# Side-chain swaps in a minibinder against a DUF1653 protein

The target was a bacterial DUF1653 domain-containing protein, and the sequence used may represent just one domain of it.

Target sequence: MNKDLTTTPSITSGRYRHYKGSDYEVFGLVRHSETEEWLVHYRTLYGDFSHWVRPYAMFTEEVVIDGVAQPRFALINDEAVIINDQ

The starting design was a helical minibinder of 77 residues: SPEELLRRVREILREARVVFATATADEARRAEYNFYDDLSDLMPEAHAKGYSQSVKQAVRRAFRTVKDLAEAVIAAS

Structure prediction before any mutation:
């Protein structure tokens, strides 16, 4: 099950809502220079609007709350622009 | 408040110890991410509100404890 080392994960930039209700702006992915782990670059849309990183795998997985699977961070589709899916 | 944040840290750690006491390796990997996520929400609050270094250290120690608990389960499997 070897994966191509050139494979790059992706994430849609934009506003996300954590399942507990807080909002964040996601800018994209960065790579940890020591561990090579992919990290999501985001900032809080509350408090002091500071910038943070979090592991990609954890950011993008689902959580199970009261037996229901839902995204840990859900893209907020305020303006669903159907950007050219070409 | 700092007190509420520290109470949340204690709650997360108490729950983690219960979960990891009976988790399989696969469950531990998944649970580690969930506890990591819970703790990751606390540091932005501590930063934004200017909480003390001792409060931030409690959060940092909690990250280490969750990691250690998960690794112990995985190593034993």
């Amino acid at each position: 099950m070897n994966k191509d080392l050139t494979t790059t994960p992706s994430i849609t930039s934009g506003r996300y809502r954590h399942y507990k209700g807080s909002d964040y702006e996601v800018f994209g992915l960065v790579r940890h220079s020591e561990t090579e782990e992919w990290l999501v670059h985001y900032r809080t849309l509350y408090g002091d609007f500071s910038h943070w990183v979090r592991p990609y795998a954890m950011f993008t997985e689902e959580v199970v709350i009261d037996g229901v699977a839902q995204p840990r961070f859900a893209l907020i589709n305020d303006e669903a622009v159907i950007i050219n899916d070409q | 408040s700092p007190e509420e944040l520290l109470r949340r840290v204690r709650e997360i750690l108490r729950e983690a110890r219960v979960v990891f006491a009976t988790a399989t390796a696969d469950e531990a990997r998944r649970a580690e991410y969930n506890f990591y996520d819970d703790l990751s929400d606390l540091m932005p609050e501590a930063h934004a509100k200017g909480y003390s270094q001792s409060v931030k250290q409690a959060v940092r120690r909690a990250f280490r404890t969750v990691k250690d608990l998960a690794e112990a389960v995985i190593a034993a499997s």

The site lay mostly on the target's strands and loops. It offered aromatic and nonpolar surface at Tyr46, Trp52, Pro55, Ala57 and Met58, among polar and charged residues that included His18, Lys20, Thr44, Asp48, Arg54, Glu61 and Arg72. All structures and outcomes described here came from structure prediction, and binding was never measured.

The binder met this site with its second helix. Near one end, its Arg30 formed a salt bridge with target Glu61, while its Tyr33 and Tyr36 lay around target Met58. In the middle, binder Asn34, Asp37 and Asp38 faced the target's His18, Lys20, Arg54 and Arg72. Farther along, binder Met43, Pro44 and His47 gathered on target Trp52, with His47 and Ala48 contacting target Asp48. Each mutant was compared with the best design up to that point, called the parent.

## 1. H47R + V73A

Predicted affinity was lower with H47R + V73A. In the parent, binder His47 hydrogen-bonded to target Asp48 and rested against target Trp52, whereas Val73, in the binder's third helix, had no consistent contact. The mutant could not be placed reliably on the target, so its contacts offered no explanation, and neither swap could be singled out. The starting design remained the parent.

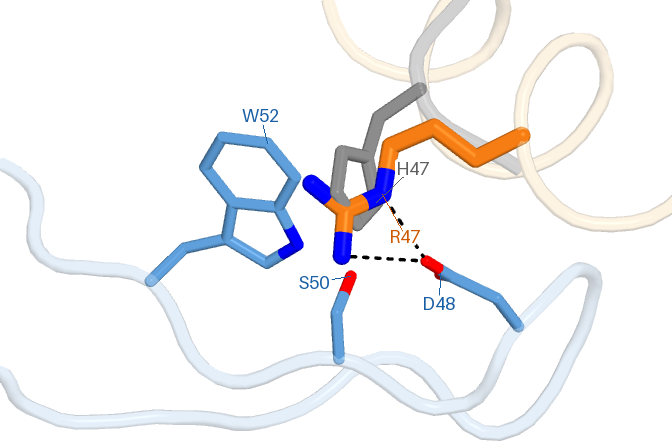
H47R beside target Asp48, Ser50 and Trp52, with the old side chain in gray, the new one in orange and target residues in blue. Dashes in these pictures mark polar contacts in a single prediction; a bond that most other predictions lack is treated as absent in the text.

## 2. R8E + P44I

R8E + P44I greatly improved predicted binding. Binder position 8, in the first helix, made no lasting contact before or after. At position 44, proline had touched only target Trp52, but isoleucine reached target Thr44 and Tyr46 as well. Elsewhere, binder Arg29 gained a salt bridge to target Glu61, and target Arg54 gained packing from binder Tyr36 and a hydrogen bond from binder Ser40.

A branched hydrophobic side chain plausibly filled this largely aromatic patch better, and removing a proline may have eased the helix, although the two swaps were not tested apart. Both were carried forward.

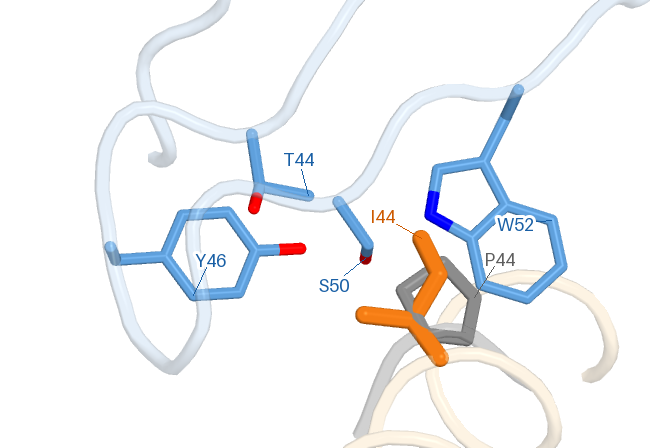
P44I with target Thr44, Tyr46, Ser50 and Trp52.

## 3. T24D

The swap T24D was predicted to be helpful. This position sat in a binder loop, where neither threonine nor aspartate held a contact with the target, so the contacts did not explain the gain. An effect on loop shape or overall charge was possible. Asp24 became part of the parent.

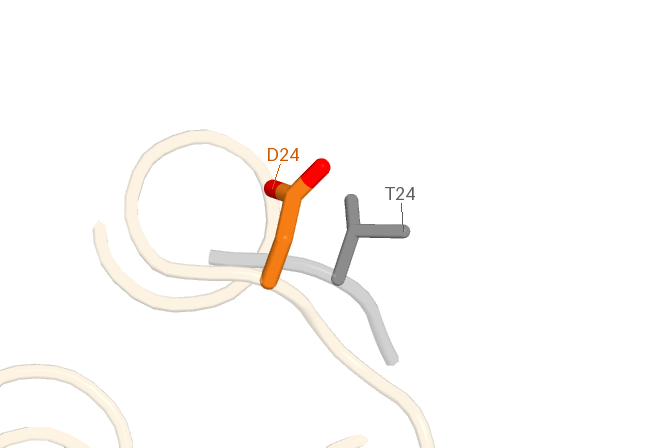
T24D, with no target residue near enough to be drawn.

## 4. H47R

On its own, H47R gave much lower predicted affinity. Arginine stayed against target Trp52 and replaced histidine's hydrogen bond to target Asp48 with a salt bridge, but the binder shifted. Its Arg29, Asn34 and Tyr36 lost their respective contacts with target Glu61, Arg72 and Arg54. Its Glu8 and Asp38 instead paired with target Lys20 and Arg72, and its Asp37 met target Met58.

The longer side chain may have fitted only by displacing the helix, which would make a locally attractive charge pair costly overall. The swap was dropped.

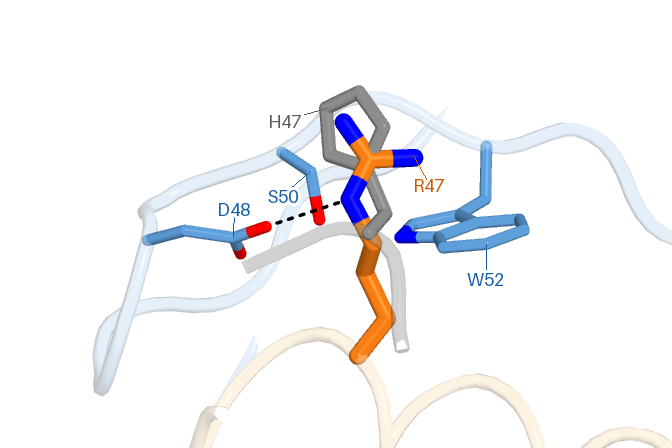
H47R with target Asp48, Ser50 and Trp52.

## 5. R29N + D37H

Predicted binding was sharply reduced by R29N + D37H. Binder Asp37 had hydrogen-bonded to and packed against target His18 while forming salt bridges with target Arg54 and Arg72. Histidine lost those polar bonds and lay against target Met58, Glu61 and Arg72. At binder position 29, asparagine gave up the salt bridge to target Glu61.

The binder moved, and its Tyr33, Asn34 and Tyr36 also lost contacts. New polar bonds from its Glu8, Asp38 and Asp41 apparently did not compensate. Removing a carboxylate held by two arginines was a likely cost, though either swap could have contributed. Neither was kept.

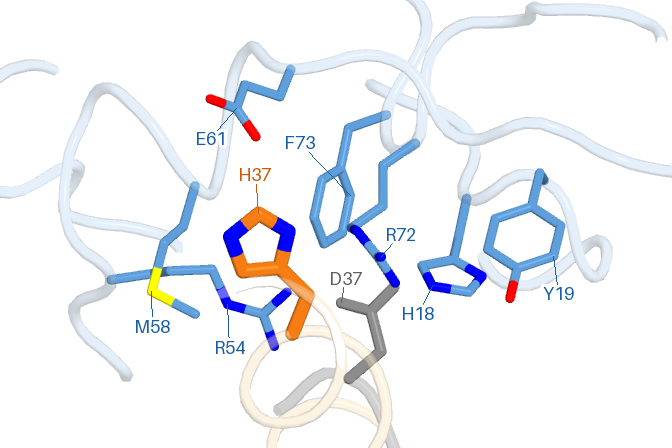
D37H among target His18, Tyr19, Arg54, Met58, Glu61, Arg72 and Phe73.

## 6. D37Q

D37Q was predicted to be harmful. Glutamine rested on target Met58 and Arg72, without aspartate's salt bridges or its hydrogen bond to target His18. The binder shifted again, gaining polar bonds through its Glu8, Tyr33 and Asp38 and losing contacts through its Arg29, Asn34 and Tyr36.

This single swap suggested that hydrogen-bonding ability was not enough at position 37, and that a short, negatively charged side chain helped hold the helix in place. The parent kept Asp37.

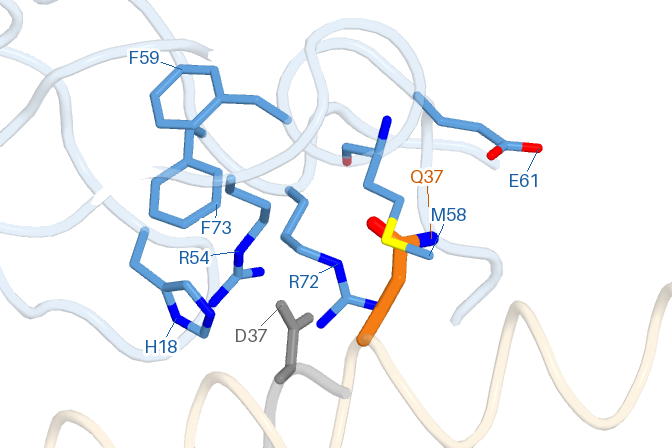
D37Q among target His18, Arg54, Met58, Phe59, Glu61, Arg72 and Phe73.

## 7. D38Q

With D38Q, predicted affinity was lower. Binder Asp38 had formed a salt bridge with target Lys20, which the neutral glutamine only grazed. Loss of that charge pair was the simplest explanation, and it fitted the basic character of this part of the site. Asp38 stayed.

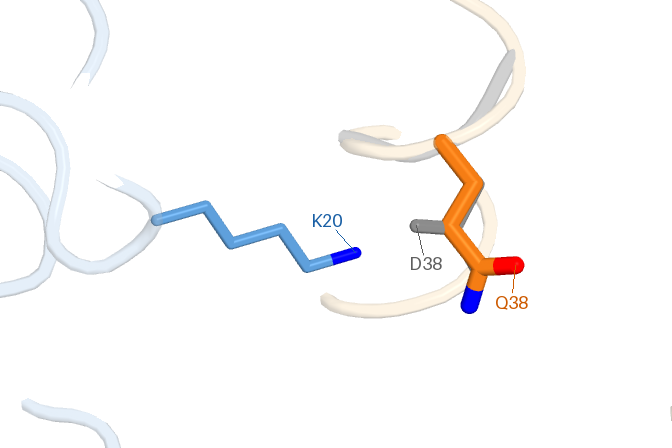
D38Q next to target Lys20.

## 8. E32N + Y33K

The pair E32N + Y33K reduced predicted binding. Binder Glu32 had only brushed target Met58, and asparagine made no regular contact. Lysine at position 33 lay along target Met58 and Glu61, as tyrosine had, and added a salt bridge to Glu61, but binder Arg29 lost its own bridge to that residue.

The mutant thus seemed to exchange one charge pair for another while giving up an aromatic ring, although the share of each swap was unknown. Both were discarded.

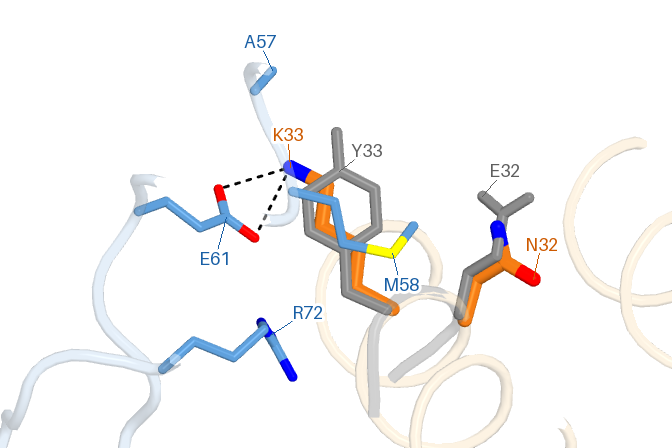
E32N + Y33K with target Ala57, Met58, Glu61 and Arg72.

## 9. I44L

I44L was predicted to be very harmful. Leucine still touched target Thr44 and Trp52 but no longer reached Tyr46, and the salt bridge from binder Arg29 to target Glu61 disappeared. The two side chains have the same size and similar hydrophobicity, so the result pointed to shape: isoleucine branches closer to the backbone, which probably suited this patch. Ile44 was retained.

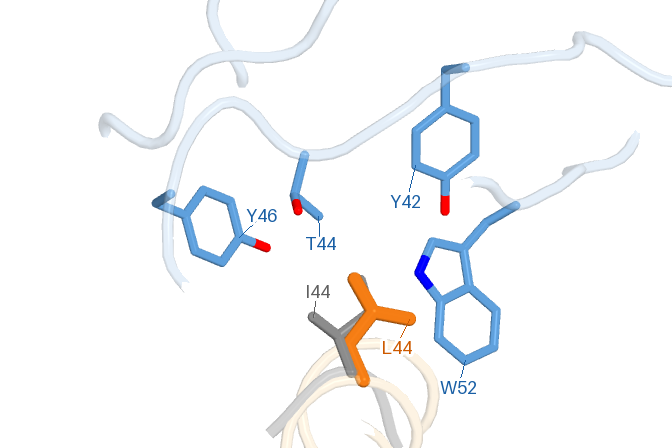
I44L with target Tyr42, Thr44, Tyr46 and Trp52.

## 10. I44K

Predicted affinity was far lower for I44K. Lysine lay against target Tyr42, Thr44 and Trp52 and hydrogen-bonded to Tyr42, but it missed Tyr46 and brought a positive charge close to target Arg54. Binder Tyr36 came away from that arginine, and binder Arg29 lost its bridge to target Glu61.

Repulsion may have added to the penalty, but leucine had fared poorly without any charge, so the lost fit against target Tyr46 was a plausible shared cause. The parent was unchanged.

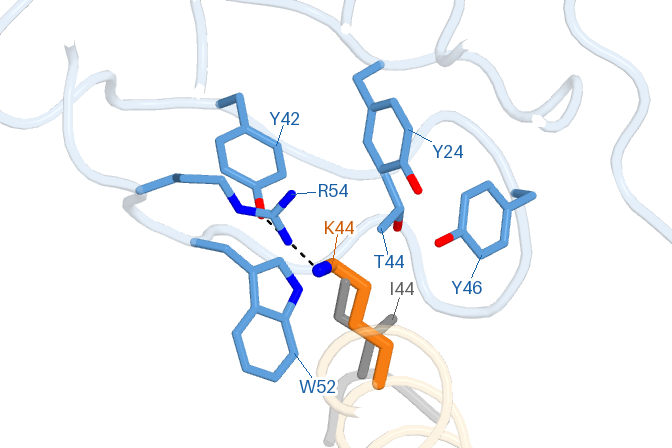
I44K with target Tyr24, Tyr42, Thr44, Tyr46, Trp52 and Arg54.

## 11. R30Q

R30Q gave higher predicted affinity. Binder Arg30 had formed a salt bridge in the starting design, but in this parent it only skimmed target Glu61 and Arg72. Glutamine made a hydrogen bond to the backbone of target Glu62. Meanwhile, binder Asp37 lost its packing on target Arg72, though not the salt bridge, and binder Ser40 lost its hydrogen bond to target Arg54.

A neutral amide with a definite partner probably suited this spot better than a loosely held positive charge near a target arginine. Gln30 was carried forward.

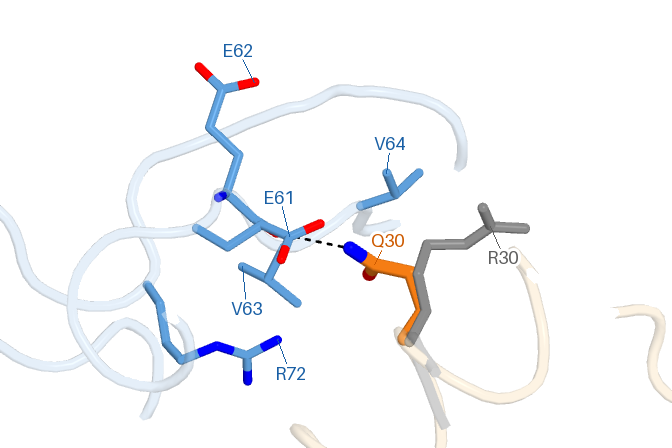
R30Q with target Glu61, Glu62, Val63, Val64 and Arg72.

## 12. Y33W

Predicted binding was greatly reduced with Y33W. Tryptophan covered the same target residues as tyrosine, namely Ala57, Met58 and Glu61. Binder Tyr36 lost its packing on target Arg54, while binder Ser40 regained a hydrogen bond there, and binder Gln30 and Asp37 gained contacts with target Arg72.

These changes did not account for so large a drop, although the bulkier ring may have fitted less comfortably. The parent kept Tyr33.

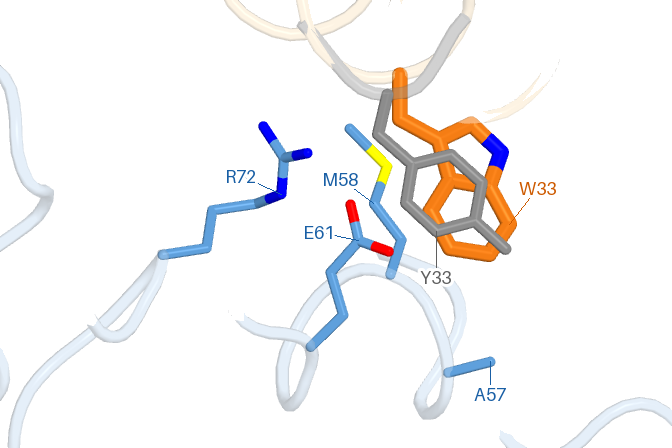
Y33W with target Ala57, Met58, Glu61 and Arg72.

## 13. H47L

The H47L mutant had much lower predicted affinity. Leucine preserved the packing on target Trp52 but could not hydrogen-bond to target Asp48, and the only gain was renewed packing of binder Asp37 on target Arg72. Taken with the arginine result, this suggested that position 47 needed both a polar group and a compact shape, which histidine's flat ring supplied together. His47 remained.

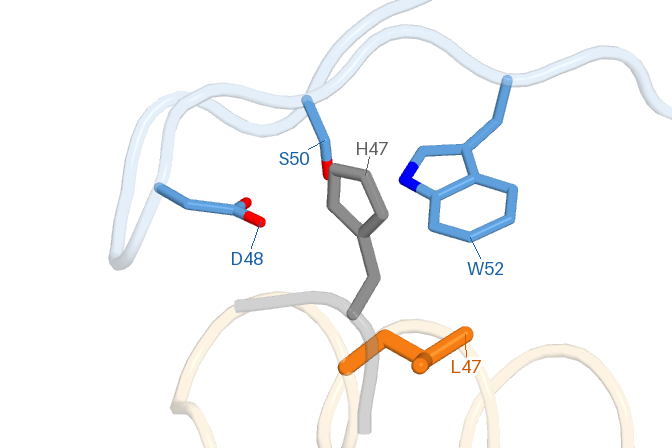
H47L with target Asp48, Ser50 and Trp52.

## 14. H47M + A48Y

Together, H47M + A48Y were predicted to be strongly harmful. Binder His47 and Ala48 had both contacted target Asp48, with the histidine also lying on target Trp52. No dependable binding arrangement emerged for the mutant, so its contacts were unknown. Methionine could not have donated histidine's hydrogen bond, and tyrosine may have crowded a space suited to alanine, but the effects could not be separated. Neither swap was adopted.

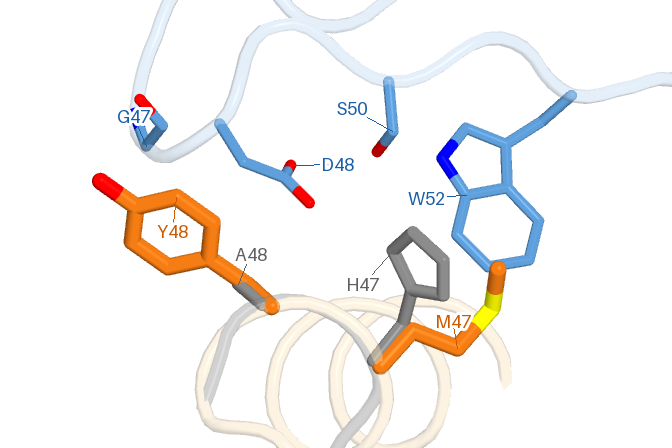
H47M + A48Y, laid onto the parent's pose, with target Gly47, Asp48, Ser50 and Trp52.

## 15. L69F

L69F left predicted binding essentially unchanged. Position 69 lay in the binder's third helix and had no persistent target contact with either side chain. One hydrophobic residue apparently stood in for another away from the interface. With no advantage to the swap, the parent kept Leu69.

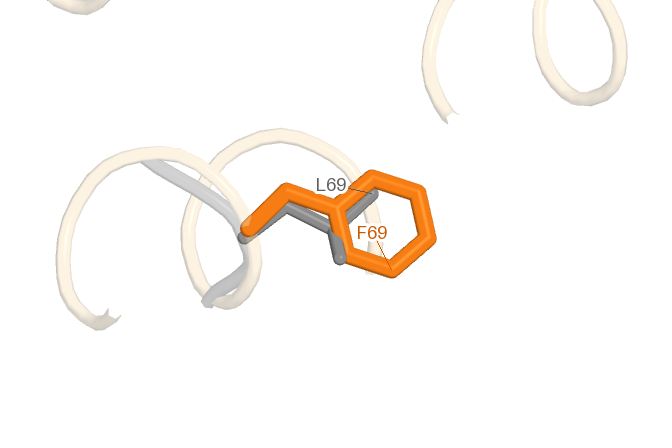
L69F, with no target residue close enough to appear.

## 16. N34Q

N34Q lowered predicted affinity. Binder Asn34 had hydrogen-bonded to target Arg72, whereas glutamine made only glancing contact with target Glu61, Val63 and Arg72. The bond from binder Gln30 to the backbone of target Glu62 was also lost, although binder Asp37 regained packing on Arg72. The extra methylene probably carried the amide out of position and disturbed its neighbor one helical turn away. The swap was not kept.

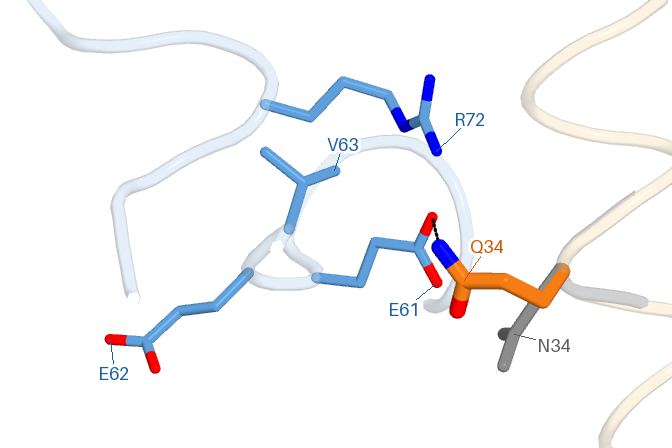
N34Q, with the parent laid onto the new pose, beside target Glu61, Glu62, Val63 and Arg72.

## The final design

The best design was mutant 11, which carried R8E + T24D + R30Q + P44I. Its predicted affinity was far higher than that of the starting design, and its interface was modelled with confidence.

Final sequence: SPEELLREVREILREARVVFATADADEARQAEYNFYDDLSDLMIEAHAKGYSQSVKQAVRRAFRTVKDLAEAVIAAS

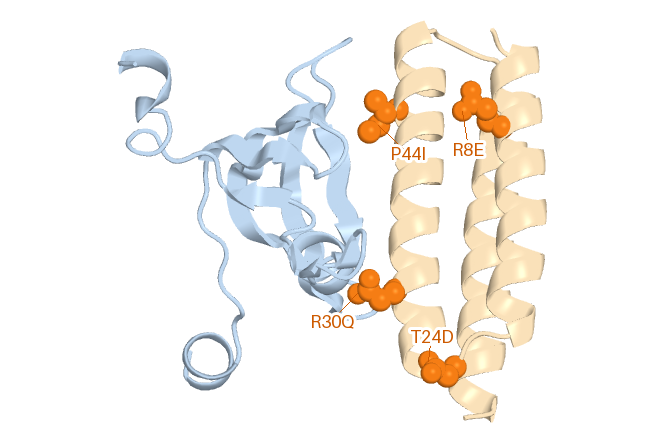
The whole final complex, with the target in pale blue, the binder in pale orange and side chains that differ from the start as orange spheres.

## What the target wanted from a binder

The predictions favored a helix with an acidic middle and closely fitted packing on either side. In the middle, binder Asp37 engaged target His18, Arg54 and Arg72, binder Asp38 and Asp41 paired with target Lys20, and the short amide of binder Asn34 bonded to target Arg72.

On one side, the preferred residues were a beta-branched isoleucine at 44, against target Thr44, Tyr46 and Trp52, and histidine at 47, linking target Asp48 and Trp52. On the other, they were tyrosine at 33, over target Ala57, Met58 and Glu61, and glutamine at 30, reaching the target backbone. Binder Arg29 added a salt bridge to target Glu61, and binder Tyr36, Met43 and Ala48 added packing, though none of these was varied alone.

The predictions disfavored neutralizing the binder's Asp37 or Asp38, placing a positive charge at 44 near target Arg54, and replacing His47 with a long or purely nonpolar side chain. Even the conservative swaps I44L, Y33W and N34Q reduced predicted binding, and a new salt bridge was no sign of improvement when it came at the expense of existing contacts.